User: What is the target, and where does the binder sit on it?

Advisor: It is a putative cupin-superfamily enzyme from an unclassified Shinella, possibly just one domain. The site is a largely hydrophobic sheet face, with an N-terminal strand available for backbone pairing and acidic loop residues at its rim.

User: Here is the target: MSKSSFHRLHQHGDIVKGMQDIGLSFPDLVLEGNPQEKAHIFYDRPLSQATIGIWESESGTLRFDPYPFDELCIIVEGEVSLVDESGQQDAFKAGDLFIIEKQFRGLWVMPRRLRKFFVELKTA

And the starting 77-residue minibinder: MKEVLDSPSNKYELVVIDAKDIEFYKGDKLKELGAKYVIFLSKEKFSDEQLKIIKELKKNYPNIIKFKNLVVIDLRN

Predicted structure:
């Protein structure tokens, strides 16, 4: 039995229940704030190439050394700044999309609540 | 009155499509999705036919990114 070839993803998570509180995915990496997270996974199958979801965090700063995923981010609310080891800074706000690659080293700075769709690729 | 279709969130929605079906989204068919972004996701590397279609889509959608086994297209433009 074939399934629908497309999935429509809602920016606030499950239509009824929203997002689940998940705490801190990387508590040891927090440099500033208390960036508590919420998320909802829309798509994660054993044989799929990606995990796809919506994620939200309170303000804070994390240092990744390195970032653990190849990930597409689509910002729907708030903003994030990435600061690499050379001090080069890039900022992304609602409507922006970017790819952060596995092995990125630097700061993930959220001056206020951030919400994003994400696609975490499972392949190396 | 439809709950989901009347929601402002439809304008911020992401649609994910299996890359095996990319041939059904040639030309301006993507505009019919009613979404801000579409992702085509492949289980494997893209086939030669899929790559040809992606090349055609790049002509029509300048905000398109191919990264490994996915293609994301910004439909807002």
């Amino acid at each position: 039995m074939s399934k629908s070839s497309f999935h429509r993803l809602h920016q606030h998570g499950d239509i009824v229940k929203g997002m689940q509180d998940i705490g801190l995915s990387f508590p040891d990496l927090v440099l500033e704030g208390n960036p508590q997270e919420k998320a909802h996974i829309f798509y994660d199958r054993p044989l799929s190439q990606a995990t796809i979801g919506i994620w939200e965090s309170e303000s804070g700063t994390l240092r990744f050394d390195p970032y653990p995923f190849d990930e597409l981010c689509i910002i729907v609310e708030g903003e994030v700044s990435l600061v690499d080891e050379s001090g080069q800074q890039d900022a992304f706000k609602a409507g922006d999309l970017f790819i952060i690659e596995k092995q990125f080293r630097g700061l993930w700075v959220m001056p206020r609540r951030l919400r994003k769709f994400f696609v975490e690729l499972k392949t190396a | 009155m439809k709950e989901v279709l009347d929601s402002p969130s439809n304008k911020y929605e992401l649609v994910v499509i299996d890359a095996k079906d990319i041939e059904f989204y040639k030309g301006d068919k993507l505009k019919e999705l009613g979404a801000k972004y579409v992702i085509f996701l492949s289980k494997e590397k893209f086939s030669d036919e899929q790559l040809k279609i992606i090349k055609e889509l790049k002509k029509n959608y300048p905000n398109i990114i191919k990264f490994k086994n996915l293609v994301v297209i910004d439909l807002r433009n």

How do they meet?

Advisor: All structures and binding outcomes here are computed, not measured. The binder's first strand pairs with target Ser5, His7 and Leu9, while its other strands cover target Leu72, Ile74, Leu97, Ile99 and Leu121. Each variant is compared with the parent, the best design so far.

User: Does E13A favour or disfavour binding?

Advisor: Neither, by prediction. Binder Glu13 only grazes target Arg8 and Leu9. Ala13 packs against Leu9 and hydrogen-bonds to it through the backbone, and binder Tyr12 gains target Val76 and Phe117, but without net benefit. The parent stays.

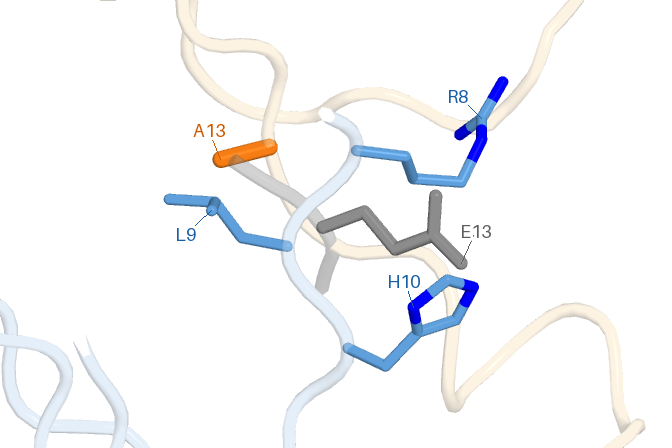
E13A beside target Arg8, Leu9 and His10, with the old side chain gray, the new one orange and target residues blue. The close-ups each come from a single predicted structure, whose polar contacts are dashed; the text counts only contacts that most of the models share.

User: I'm tempted to drop S42K/I65A. Would I miss a better binder?

Advisor: No, drop it; predicted binding declines. Binder Ile65 rests on target Leu97 and Ile99, and alanine loses both. Binder position 42 skims target Gln49 either way, while neighbouring Lys43 loses that contact. Lost hydrophobic packing is the likelier cause, though the substitutions are not separated.

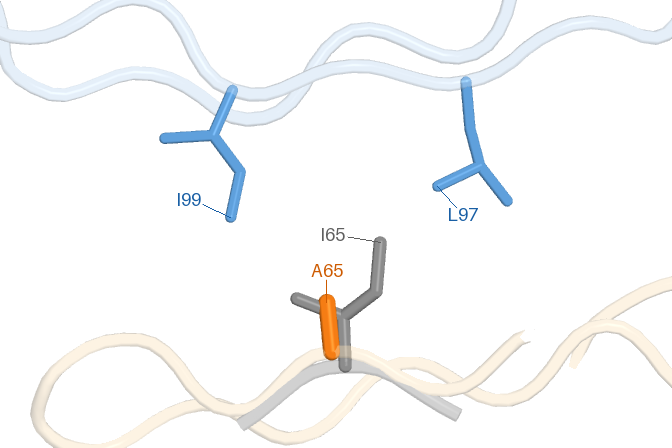
I65A with target Leu97 and Ile99.

User: What does I39A do to the strength of the complex?

Advisor: It is predicted to weaken it, so it is discarded. Binder Ile39, in the second strand, only brushes target Val119, and alanine makes no steady contact. That small loss hardly explains the decline; the branched side chain may also support the binder's own packing.

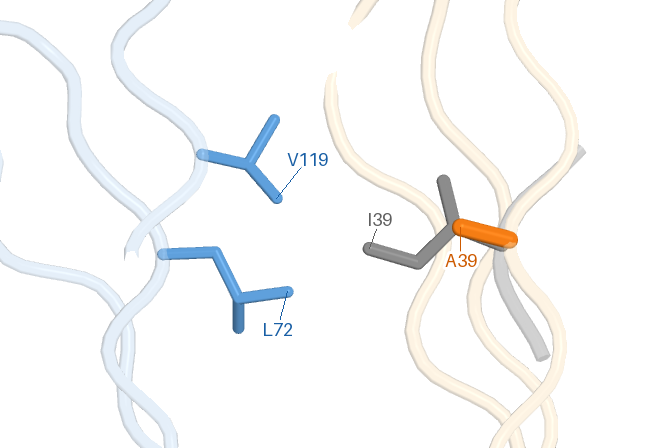
I39A with target Leu72 and Val119.

User: Is Y25T going to bind worse?

Advisor: No, about equally in the model, and the parent stands. Binder loop residue Tyr25 has only glancing contact with target Ser5 and Phe6, which threonine loses, while binder Tyr12 gains target Val76. The ring seems dispensable.

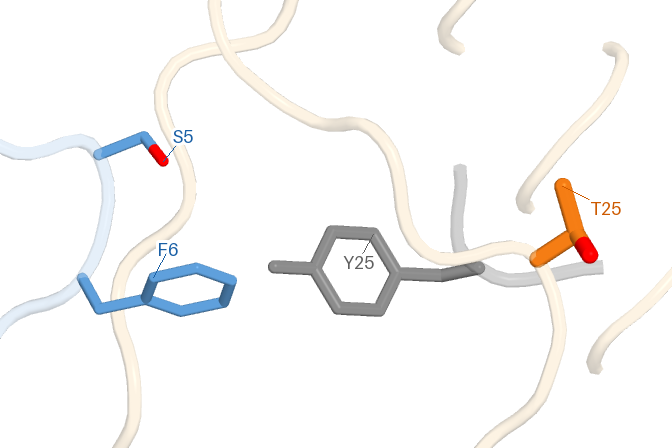
Y25T with target Ser5 and Phe6.

User: My colleague thinks S7D/F67M binds more poorly than the parent. Is that true?

Advisor: The prediction agrees, so the pair is left behind. Binder position 7 has no steady target contact either way. Binder Phe67 lies against target Asp70, Ile99, Glu101 and Leu121; methionine trades Glu101 for Glu71. A flexible chain may fill this patch less well than a flat ring, but S7D could contribute.

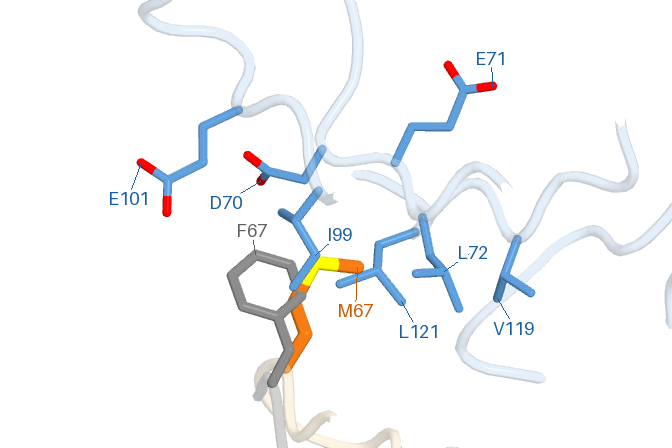
F67M with target Asp70, Glu71, Ile99, Glu101 and Leu121.

User: Is E44Y/K68H expected to bind less well than the parent?

Advisor: No, comparable binding is predicted, and the parent remains. Binder position 44 stays off the interface. At binder position 68, histidine keeps lysine's packing on target Leu121 but loses its salt bridge to target Asp70. That charge pair may be worth little, though other contacts shift too.

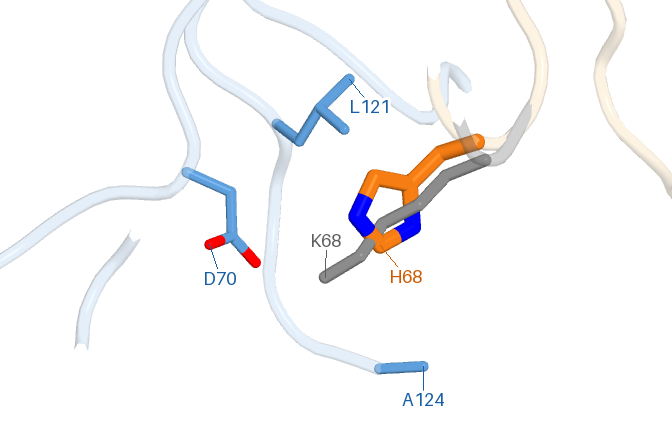
K68H with target Asp70, Leu121 and Ala124.

User: Comment on whether S42V favours binding.

Advisor: It is predicted neither to help nor to hurt, and is not kept. Binder Ser42 hardly reaches target Gln49, whereas Val42 makes a backbone hydrogen bond to it. Binder Leu41 loses target Ala50, perhaps cancelling the gain.

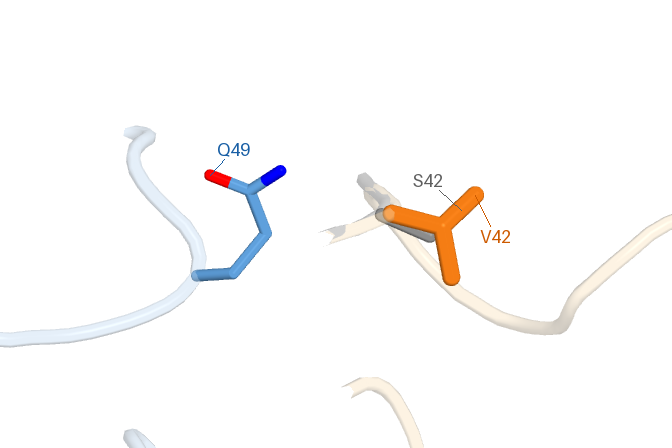
S42V with target Gln49.

User: Would skipping K68L mean missing a better binder?

Advisor: No, predicted binding is about the same, so Lys68 stays. Leucine also gives up the bridge to target Asp70 and retains target Leu121, while binder Leu41 and Ser42 pick up target Gln49. Both replacements suggest the charge is optional, perhaps because water competes for salt bridges at the rim.

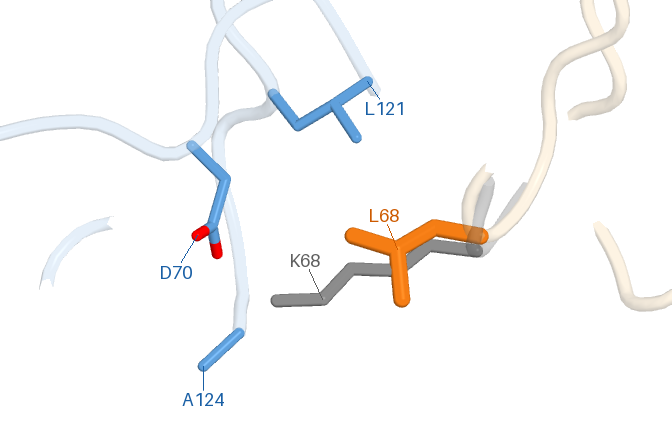
K68L with target Asp70, Leu121 and Ala124.

User: How does L14I affect the complex's strength?

Advisor: Nothing notable is predicted, and it is set aside. Binder Leu14 pairs with and packs against target Leu9. Isoleucine does both and also reaches target Ile74 and Phe117. Either aliphatic side chain appears to suit this hydrophobic spot.

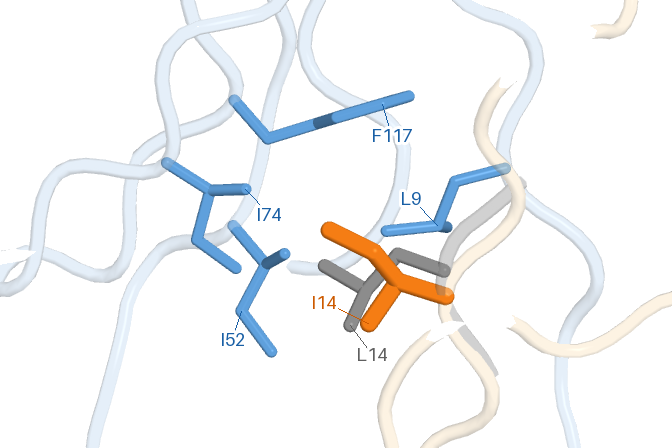
L14I with target Leu9, Ile52, Ile74 and Phe117.

User: Will N63K bind worse?

Advisor: No, it is predicted to bind better and becomes the parent. Neither asparagine nor lysine at this third-strand binder position steadily touches the target. Binder Val72 gains target Leu97, so the effect may be indirect; the contacts offer no clear explanation.

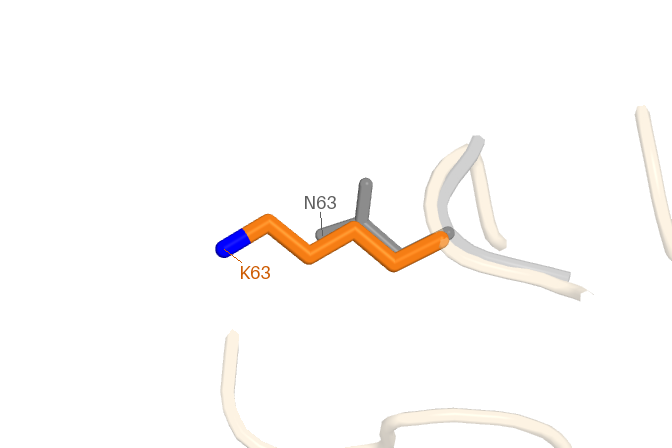
N63K, with no target residue close enough to draw.

User: Is my colleague right that V72A binds more poorly than this parent?

Advisor: No, it binds more strongly in the model and is carried forward with N63K. Binder Val72, in the fourth strand, contacts target Leu72 and Leu97. Alanine keeps only Leu72, but binder Ile65 gains target Phe98. A smaller side chain plausibly lets the two sheets settle together.

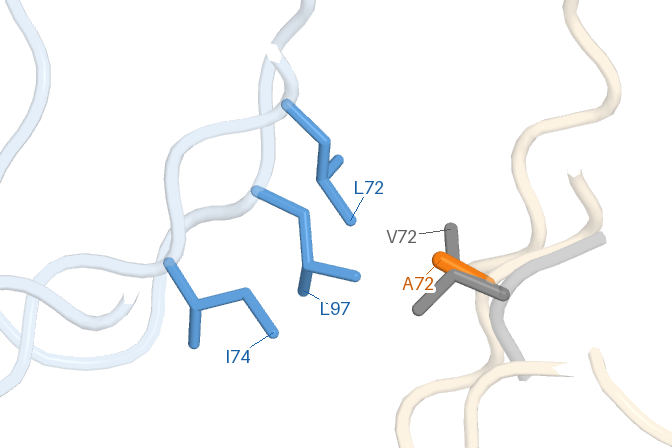
V72A with target Leu72, Ile74 and Leu97.

User: Should one expect K43R to bind less well?

Advisor: No, similar binding is expected, leaving the parent unchanged. In this parent, binder Lys43 only skims target Gln49, and arginine does likewise. Exchanging positive side chains at this peripheral position seems immaterial.

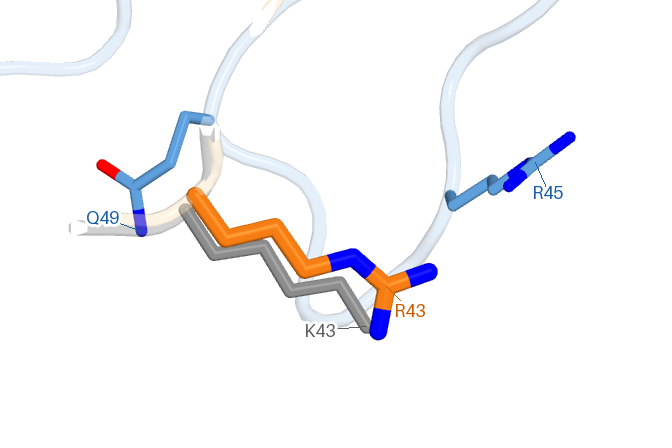
K43R with target Arg45 and Gln49.

User: Does Y12G/I39V favour or disfavour binding?

Advisor: It favours binding, by prediction, and both substitutions join the parent. Binder Tyr12 packs on target Gln11, whereas glycine lightly touches target Arg8, Leu9 and His10. At binder position 39, valine contacts target Val119 in place of isoleucine's Leu72. Binder Leu41 also gains Val119, though it loses target Ala50, and binder Val16 loses target Leu9. Glycine may ease the loop's approach, and valine keeps the branching that alanine lacked, but neither can be credited alone.

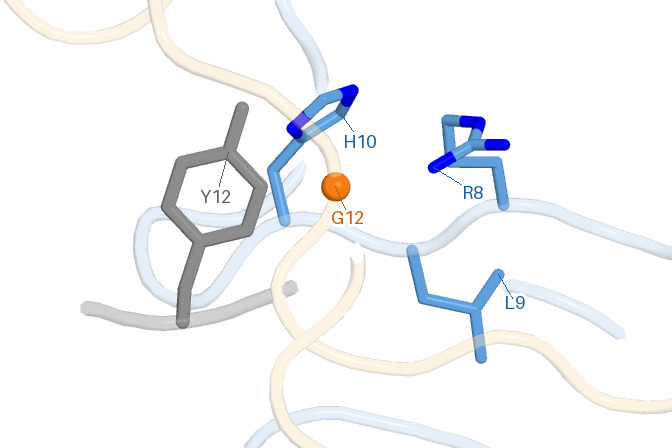
Y12G with target Arg8, Leu9 and His10, the old binder laid onto the new pose.

User: If I drop F67Y, do I lose a better binder?

Advisor: No, it is modelled to bind about the same, so Phe67 stays. Tyrosine preserves the ring's packing and adds hydrogen bonds to target Asp70 and Glu101, while binder Val39 loses target Val119. The new bonds may merely repay the cost of displacing water from those carboxylates.

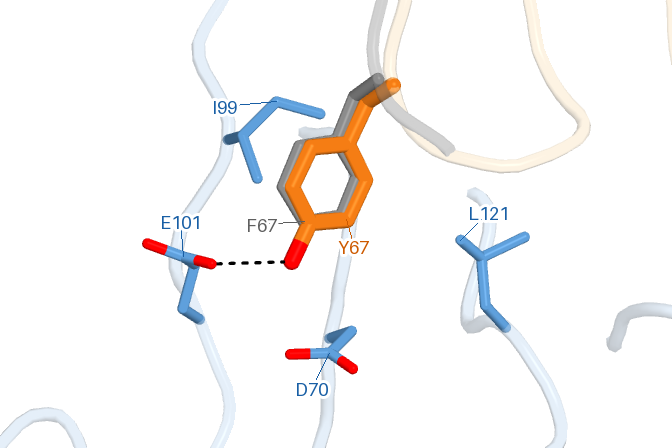
F67Y with target Asp70, Ile99, Glu101 and Leu121.

User: What does A72R do to the complex?

Advisor: It is predicted to weaken it greatly and is rejected. Binder Ala72 sits against target Leu72; with arginine, no reliable bound arrangement emerges, so its contacts are unknown. A long, charged side chain probably cannot fit this hydrophobic space, consistent with alanine outperforming valine.

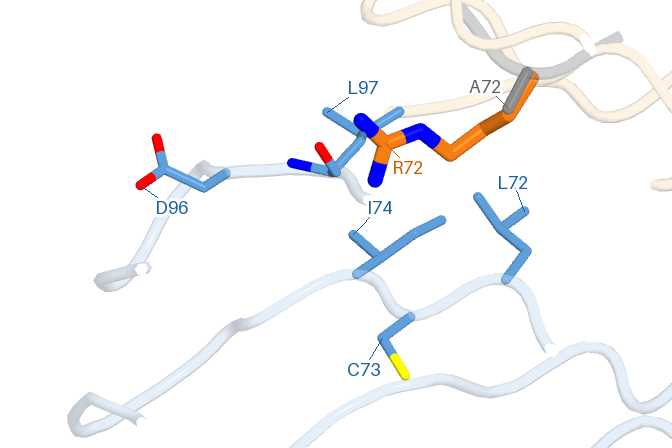
A72R laid onto the earlier design's pose, with target Leu72, Ile74 and Leu97.

User: Is A35M going to bind worse?

Advisor: No, about equally by prediction, and it is not adopted. Binder Met35 packs on target Arg8, which alanine only grazes, and binder Asn10 gains a backbone hydrogen bond to target His10. Binder Val15 and Glu13 lose Arg8 and His10 respectively, so contacts seem simply redistributed.

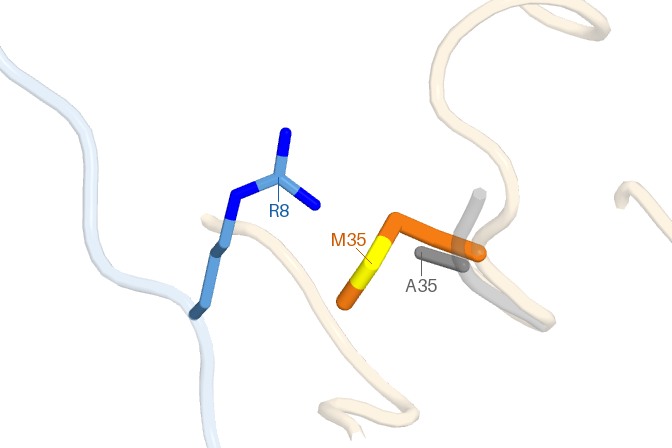
A35M with target Arg8.

User: My colleague expects I73E to bind more poorly. Do you agree?

Advisor: Yes, the prediction supports that, so Ile73 stays. Both side chains scarcely touch target Leu97, but binder Asp74 loses its packing there and binder Glu13 loses target His10. Introducing charge may disturb the binder's fourth strand or its core.

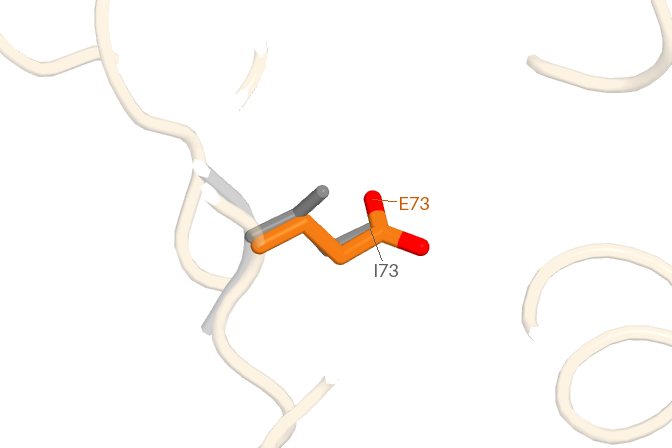
I73E, with no target residue close enough to draw.

User: Is E13S/L75V predicted to bind the target less well than the parent?

Advisor: No, comparable binding is expected, and neither substitution is kept. Binder Glu13 now pairs with target Leu9 and packs on His10, Gln11 and Phe117; serine instead hydrogen-bonds to and packs on target Arg8. Binder position 75 makes no steady contact either way. Despite some packing losses elsewhere, position 13 again looks tolerant.

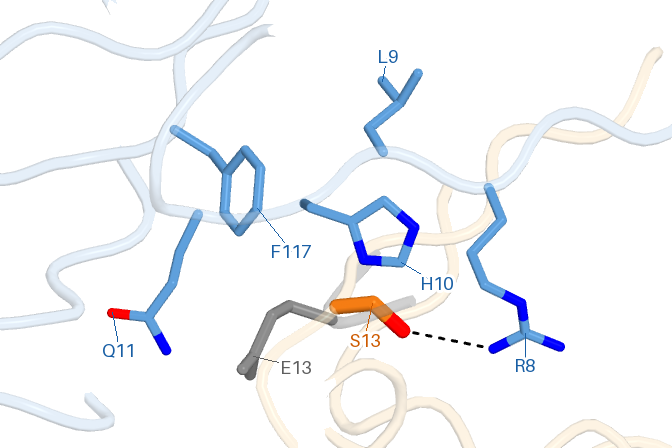
E13S with target Arg8, Leu9, His10, Gln11 and Phe117.

User: Comment on whether R76S favours or disfavours binding.

Advisor: It does neither in the model, and the parent stands. Binder Arg76 lies against target Gly95 and hydrogen-bonds to its backbone. Serine loses both interactions, suggesting this edge contact contributes little.

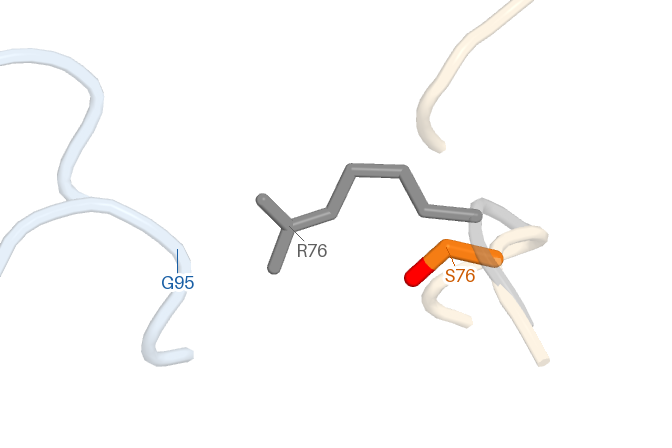
R76S with target Gly95.

User: Which design comes out best overall?

Advisor: The one carrying Y12G/I39V/N63K/V72A, with a confidently modelled interface and far better predicted binding than the start. Its sequence is: MKEVLDSPSNKGELVVIDAKDIEFYKGDKLKELGAKYVVFLSKEKFSDEQLKIIKELKKNYPKIIKFKNLVAIDLRN

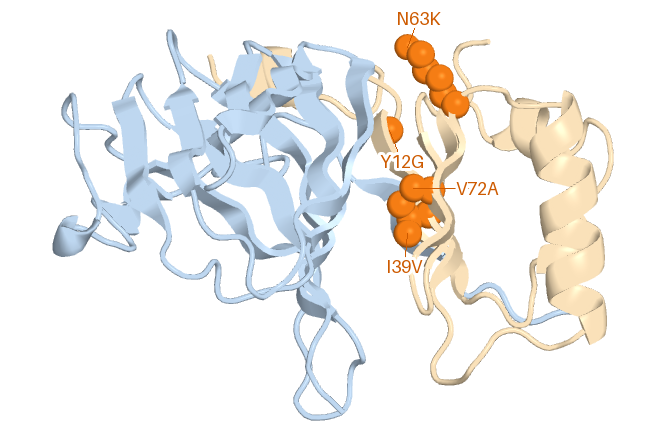
The whole final complex, target pale blue and binder pale orange, with side chains that differ from the start as orange spheres.

User: What does this target want from a binder?

Advisor: The predictions favour a strand pairing with target Ser5, His7 and Leu9, here through binder Asp18, Val16 and Leu14, beside a close-fitting hydrophobic face. On the binder, that means leucine or isoleucine at 14, a branched aliphatic residue at 39 near target Val119, and alanine at 72 against target Leu72. Binder Tyr37, Leu41 and Leu70 complete the face, though none was varied. Ile65 over target Leu97 and Ile99, and an aromatic ring at 67, look worth keeping, although the evidence against replacing them with alanine and methionine comes from double substitutions.

The predictions also favour Lys63, for unclear reasons, and Gly12 together with Val39. Polar contacts at the rim, from binder positions 42, 67, 68 and 76, make little predicted difference. The predictions argue against alanine at 39, glutamate at 73 and, above all, a bulky charged residue such as arginine at 72.